# Design review: a minibinder against a transcriptional regulator

The binder covers a mostly helical surface of its target, a transcriptional regulator, where leucines and a valine lie among threonines, arginines and other polar residues. The binder itself has 64 residues in three helices.

Target sequence: MATDQLSLVFQALADPIRRAILTRLTNGDATVAELAEPFNVTQPAISRHLKVLETAGLISRSRRATARLSHLEAEPLRDVTTWLARYQRFWDESHERLDELLAALQNNRQDDPDRAEAVSMKGNEDG

Starting binder: SLEDLSYEELFEISKDNPKDSLAFIFGNIGKMEYLKEKGIKPSSEEEALKIFKKFFAEALKELN

Predicted starting complex, target first:
Amino acid sequence: MATDQLSLVFQALADPIRRAILTRLTNGDATVAELAEPFNVTQPAISRHLKVLETAGLISRSRRATARLSHLEAEPLRDVTTWLARYQRFWDESHERLDELLAALQNNRQDDPDRAEAVSMKGNEDG
Amino acid sequence: SLEDLSYEELFEISKDNPKDSLAFIFGNIGKMEYLKEKGIKPSSEEEALKIFKKFFAEALKELN
Repeated sequence: MATDQLSLVFQALADPIRRAILTRLTNGDATVAELAEPFNVTQPAISRHLKVLETAGLISRSRRATARLSHLEAEPLRDVTTWLARYQRFWDESHERLDELLAALQNNRQDDPDRAEAVSMKGNEDG
Repeated sequence: SLEDLSYEELFEISKDNPKDSLAFIFGNIGKMEYLKEKGIKPSSEEEALKIFKKFFAEALKELN
């Protein structure tokens, strides 16, 4: 449960187009049309990417007059950056631990609603 | 320069600026994807940091 939002963020960041969208938003808010133009993709395709980013909390959307603007949210970026800094040794020393975490999240979805309690991760010691 | 900074120092300079935070994240994703694609592990913390810095520098260049 504690990693569900973080998992959404990492899944959102796995797509190169979504990373490029975030890169563009560092320079200011943008409409769907403005985001779609550089990638030669349809506006509905960009809208689907934006929904994934919004669900992960990486962007917010607002309305200004008739335009709908996407805005980059700094707080989740800081949270992910902080998480990565704390897990640096784990990440470098064992891909198996990351794979185990991802598998546990998937098994919680597949088999048993109570399975997550039996597979709960202990906190890592910081160096 | 980036070459002289530790991972923790790179975090500290990145954490409060959205572009730098995003570059830090992209650097870690790039390292992870590279290692996974090659099926390898870094031989040392120094090698892991070198790989991270490569992707971090590329991300900073794109963001600026």

At the outset, binder helix 1 lies against target T81, T82, A85 and Q88. Helix 2 spans the target's L77 to L84 stretch and its L13 to N27 stretch, and the end of helix 3 meets target T23 and T26. All structures and outcomes here are computed, so experiments might show something different. Every mutation is in the binder and is made on the best design so far.

## Helices 1 and 2 around target T81

The first design is F11->M + P18->I + N28->T. Binder F11 rests on target T81, T82 and A85, P18 grazes target L72, A74 and L77, and N28 lies against target L84. The combination is predicted to impair binding severely, and no reliable bound arrangement emerges. Losing the aromatic ring may matter, but the three effects cannot be separated.

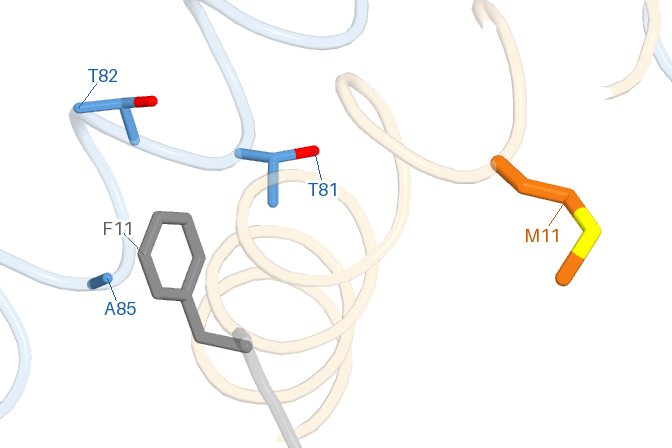
F11->M on the earlier design's pose, with the old side chain gray, the new one orange and target T81, T82 and A85 blue. Each close-up shows one of several predicted models, with close polar atoms joined by dashes; the discussion ignores those that don't recur across predictions.

Next comes P18->M alone, replacing the proline that skims target L72, A74 and L77. The predicted call is much weaker binding, with no dependable placement on the target. Since its contacts are so light, the proline probably matters for shaping the start of helix 2.

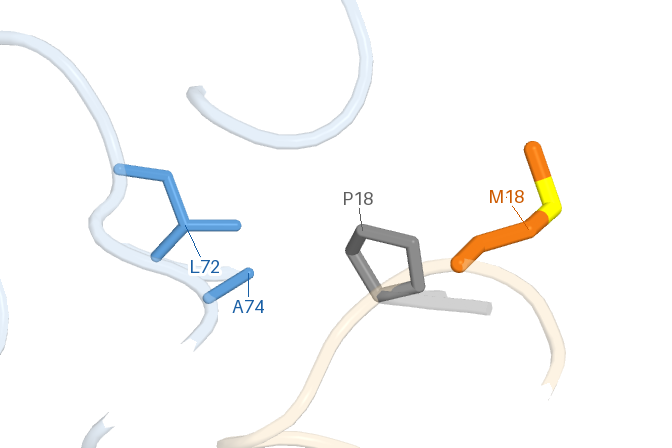
P18->M overlaid on the earlier pose, beside target L72 and A74.

F11->P removes the ring that covers target T81, T82 and A85. With it applied, binding is expected to fall sharply, and the binder's position becomes uncertain. Proline gives up a broad packing surface and cannot donate a helical hydrogen bond, so both the contact and helix 1 may suffer.

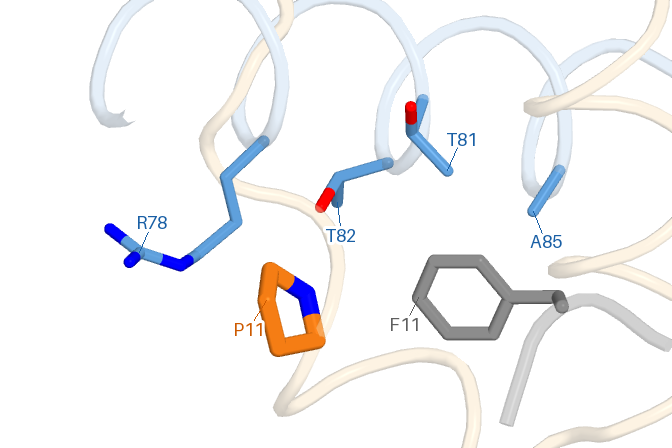
F11->P on the earlier pose, with target R78, T81, T82 and A85.

S21->W enlarges a small residue whose backbone hydrogen-bonds to target T81. This mutation is predicted to impair binding, and the complex is too uncertain to read new contacts from. With the backbone so close to the target, there is probably little room for an indole ring.

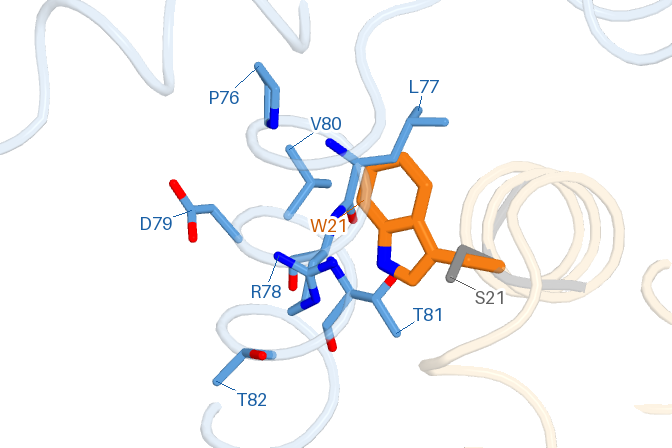
S21->W on the earlier pose, against target residues P76 through T82.

In K15->Q + F24->W + L35->V, the original K15 brushes target R78, F24 sits on target T81, and L35 has no lasting target contact. The prediction is reduced binding, without a well-defined complex. Tryptophan may be too large for the space over target T81, though no design tests it alone.

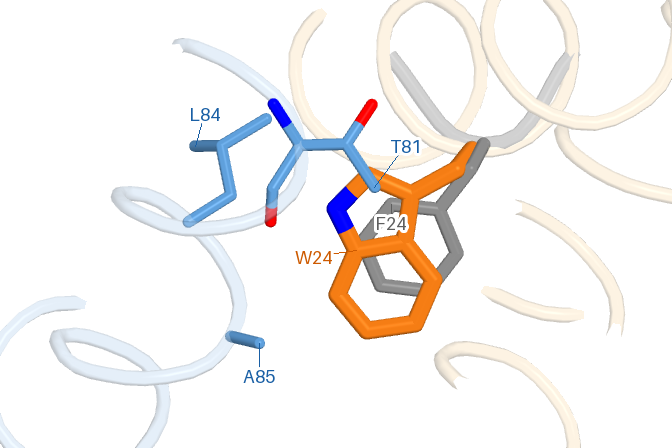
F24->W on the earlier pose, near target T81, L84 and A85.

Y7->F + N28->Y + K31->Y alters contacts farther along the target. Binder Y7 hydrogen-bonds to the backbone of target L84 and leans on target A85 and Q88, while N28 meets target L84 and K31 just reaches target W91. With these applied, modelled binding is far weaker and no clear placement remains. Crowding by the new tyrosines is one possible cause, and the lost hydroxyl at position 7 is another.

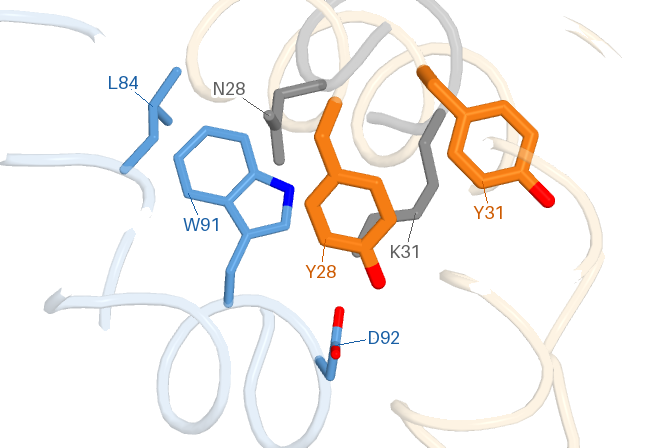
K31->Y + N28->Y on the earlier pose, with target L84, W91 and D92.

## The target helix from R19 to N27

K19->S + S21->I + F26->V changes three helix 2 residues. Binder K19 lies on target T26 and hydrogen-bonds to target N27, S21 bonds through its backbone to target T81, and F26 rests against target R19. The set is predicted to impair binding greatly, leaving the bound geometry unresolved. It plausibly shortens two useful side chains while adding bulk where space is tight.

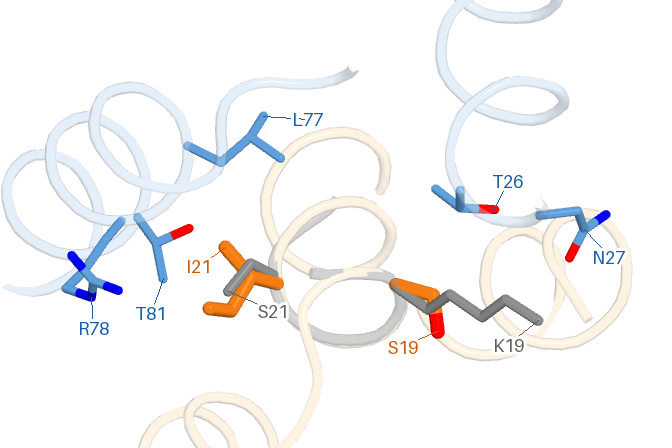
K19->S + S21->I on the earlier pose, with target T26, N27, L77, R78 and T81.

F26->Y adds a hydroxyl to the ring lying against target R19. The predicted call is essentially unchanged binding, and the mutation is not kept. Tyrosine retains the packing and hydrogen-bonds to target T23 and the backbone of target R19. Elsewhere, binder K41 meets target H95 and binder E45 forms a salt bridge with target R89, but binder Y7 and S21 lose their hydrogen bonds. The gains and losses may cancel.

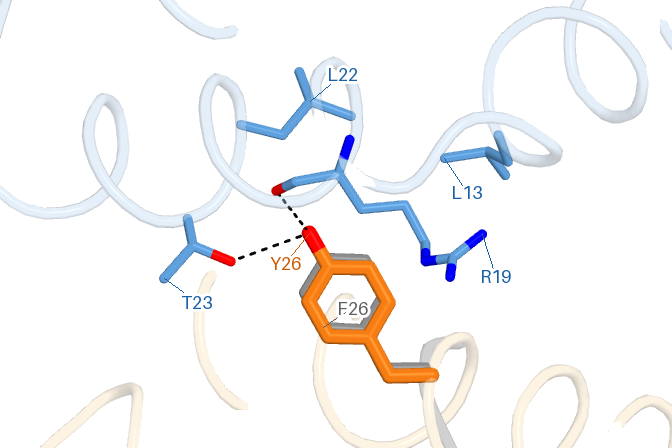
F26->Y among target L13, R19, L22 and T23.

S21->H + F26->S + L63->F replaces the serine bonded to target T81, the ring on target R19 and the leucine on target T23 and T26. With all three applied, binding is expected to be much reduced, and no trustworthy contacts can be assigned. A larger residue at position 21 again accompanies a loss, although either other mutation could contribute.

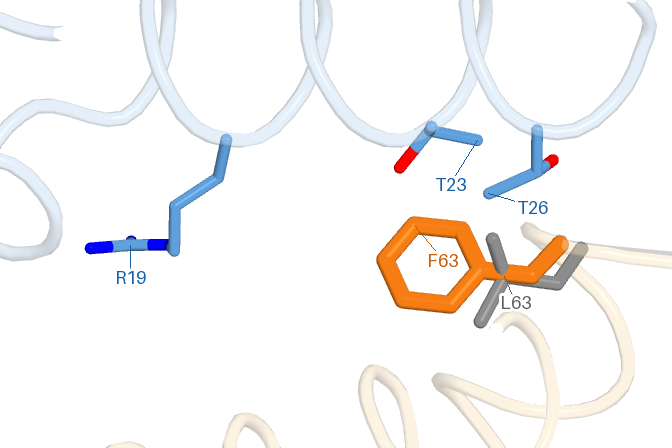
L63->F on the earlier pose, near target R19, T23 and T26.

L63->I swaps that same leucine, which contacts target T23 and T26, for its isomer. The swap is predicted to improve binding, making this the best design so far. Binder I63 retains only the contact with target T23, so the contacts do not explain the gain. Branching nearer the backbone may simply fit better against this threonine.

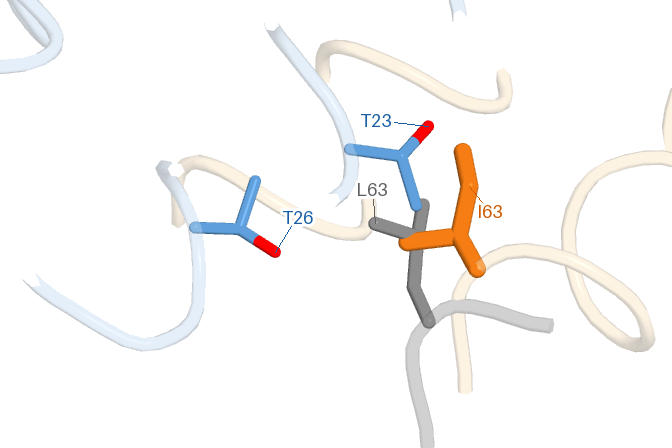
L63->I beside target T23 and T26.

## Helix 2 and the following loop

P42->I, made with I63 now in place, changes a loop proline that has no persistent contact with the target. The prediction is far weaker binding, with no credible docking. Lost contacts cannot account for this, but the rigid proline may help set the turn between helices 2 and 3.

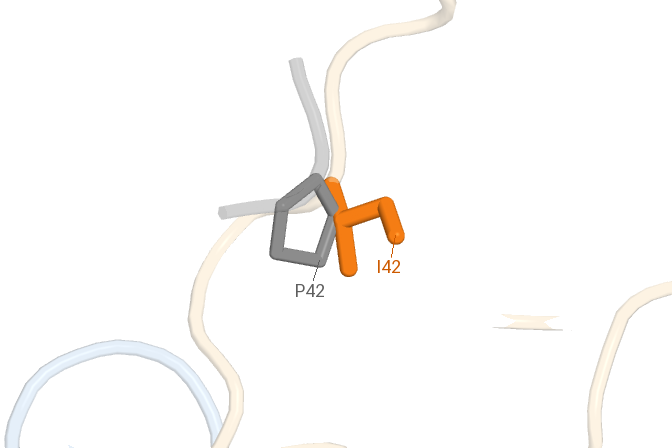
P42->I on the earlier pose, with no target residue near enough to draw.

The next design is N28->H + E33->Y + I40->V. Binder N28 touches target L84, and I40 grazes target H95. Binder E33, initially paired with target R19, lies against and hydrogen-bonds to target Q106 in the best design so far. With these mutations applied, predicted binding is reduced. H28 reaches target L84 and Q88, Y33 settles on target L102, and V40 makes no regular contact. Losing the glutamate's polar interaction or trimming the loop residue may outweigh the histidine's wider reach.

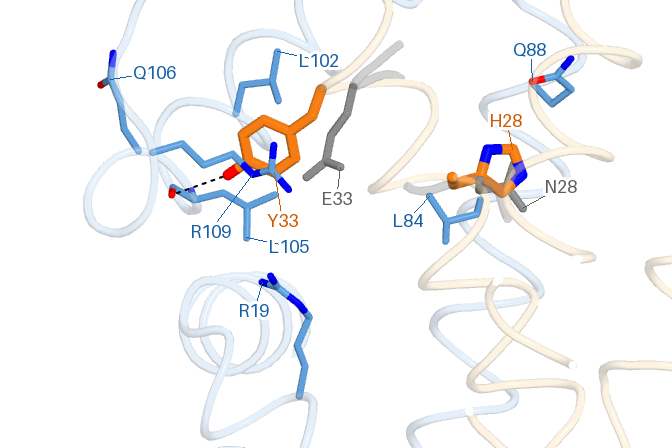
E33->Y + N28->H with nearby target residues, including R19, L84, Q88, L102 and Q106.

I25->F puts a ring where isoleucine nestles among target L77, V80 and L84. It is predicted to impair binding heavily, and the binder finds no convincing position. Both residues are hydrophobic, which suggests that this patch selects for shape and cannot accommodate the longer, rigid side chain.

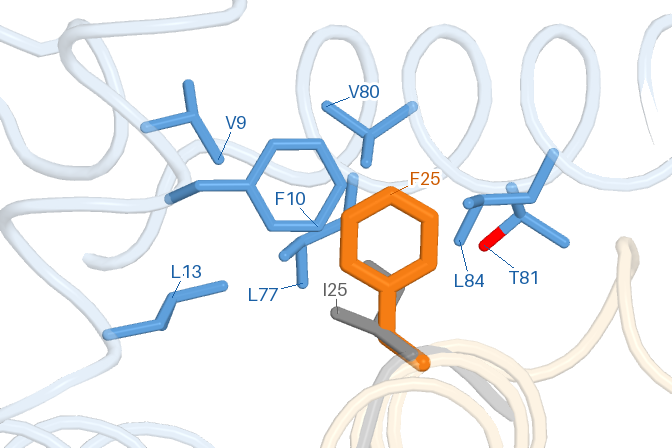
I25->F on the earlier pose, surrounded by target residues including L13, L77, V80 and L84.

In N28->H + K31->M + L49->I, the outgoing N28 rests on target L84, K31 now forms a salt bridge with target D92, and L49 has no stable target partner. The predicted call is stronger binding, and all three join I63 in the best design so far. H28 spans target L84 and Q88, M31 lies on target W91, and I49 brushes target Q88. Binder P42 also comes to rest on target W91. Nonpolar packing around that tryptophan may repay the lost salt bridge, but no mutation can take sole credit, and H28 also appears in a design that fares worse.

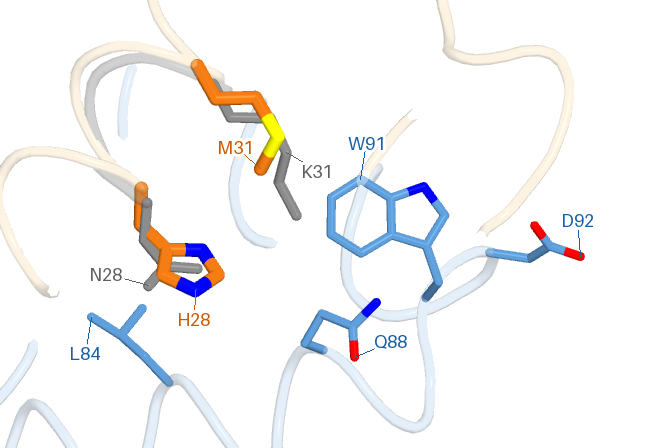
N28->H + K31->M with target L84, Q88, W91 and D92.

D20->K reverses the charge of a helix 2 residue with no sustained target contact. With it applied, binding is expected to be enhanced, and it is carried forward. K20 has no steady partner either, and binder M32 loses its contact with target L102, so the contacts offer no explanation. Longer-range electrostatics or a shift within the binder could be responsible.

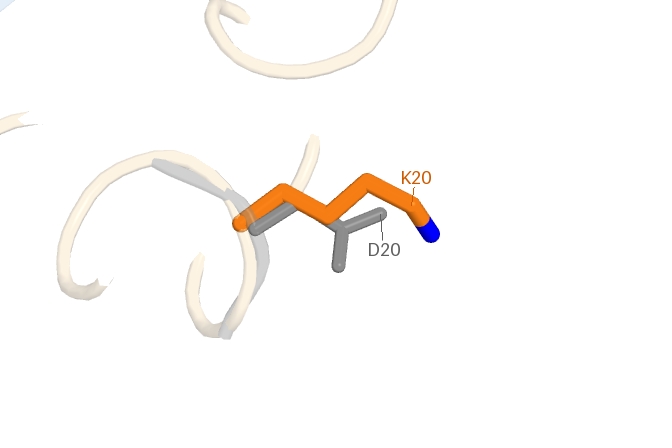
D20->K, with no target residue close enough to show.

## The rims near target Q88 and R19

Y7->F + F26->Y + E33->D affects both sides of the interface. At this stage binder Y7 lies on target A85 and Q88, F26 rests on target R19, and E33 only grazes that arginine. The combination is predicted to impair binding. F7 keeps the same partners, Y26 adds a hydrogen bond to the backbone of target R19, and D33 skims target Q106. Binder L22 gains contacts with target T26 and L77, and binder F24 with target A85, but binder S21 loses its bond to target T81. That bond disappears in both designs containing Y26, hinting that the tyrosine shifts helix 2, though the drop cannot be assigned to it alone.

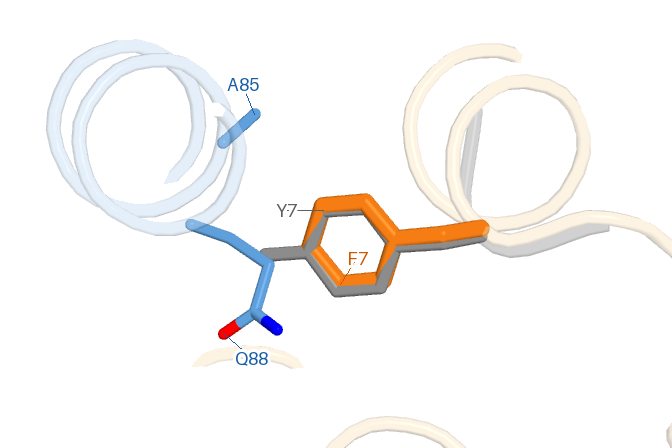
Y7->F beside target A85 and Q88, with the old binder laid onto the new pose.

A48->G removes a helix 3 methyl group that lightly touches target Q88. The prediction is about the same binding, so alanine stays. Glycine makes no lasting contact, suggesting that this touch contributes little.

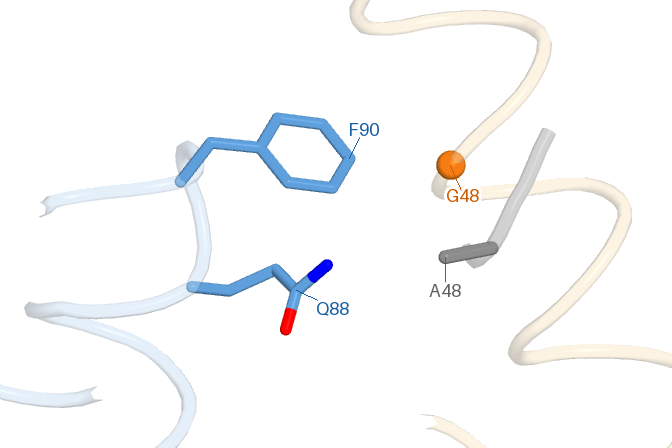
A48->G near target Q88 and F90.

## The whole interface

The best design overall carries D20->K + N28->H + K31->M + L49->I + L63->I. It is predicted to bind far better than the starting binder, and its interface is modelled with confidence.

Final binder: SLEDLSYEELFEISKDNPKKSLAFIFGHIGMMEYLKEKGIKPSSEEEAIKIFKKFFAEALKEIN

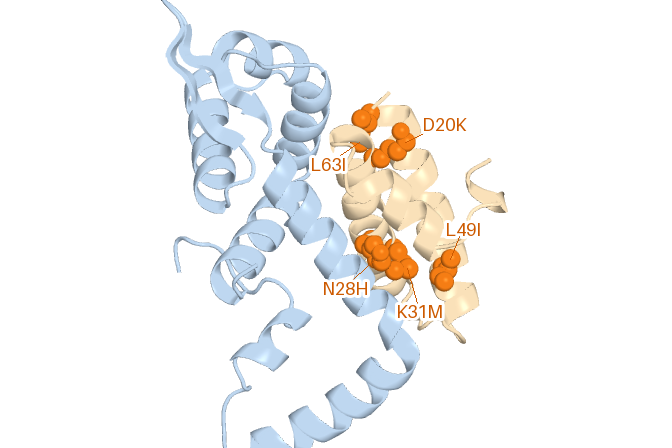
The final complex, with the target pale blue, the binder pale orange and side chains that differ from the start as orange spheres.

The predictions favor a closely fitted, largely nonpolar helix 2. Binder I25 supplies a branched aliphatic side chain for target L77, V80 and L84, while binder I29 meets target L13 and binder L22 meets the target's own L22. Binder position 21 is best left small, with its backbone bonded to target T81. Aromatic residues flank this center: Y7 on target A85 and Q88, F11 and F24 around target T81, and F26 on target R19.

At the edges, the favored design places isoleucine at position 63 against target T23, bonds K19 to target N27 and pairs D16 with target R78. H28, on target L84 and Q88, is supported only as a group with M31 and I49. In the final model, it is binder P42 and E45 that cover target W91. Lysine is preferred to aspartate at position 20 despite making no steady contact.

The predictions argue against adding bulk at binder positions 21 and 25, putting proline at 11, or replacing the prolines at 18 and 42. They also give no reason to chase extra hydrogen bonds with tyrosine at 26, where new bonds come with the loss of existing ones.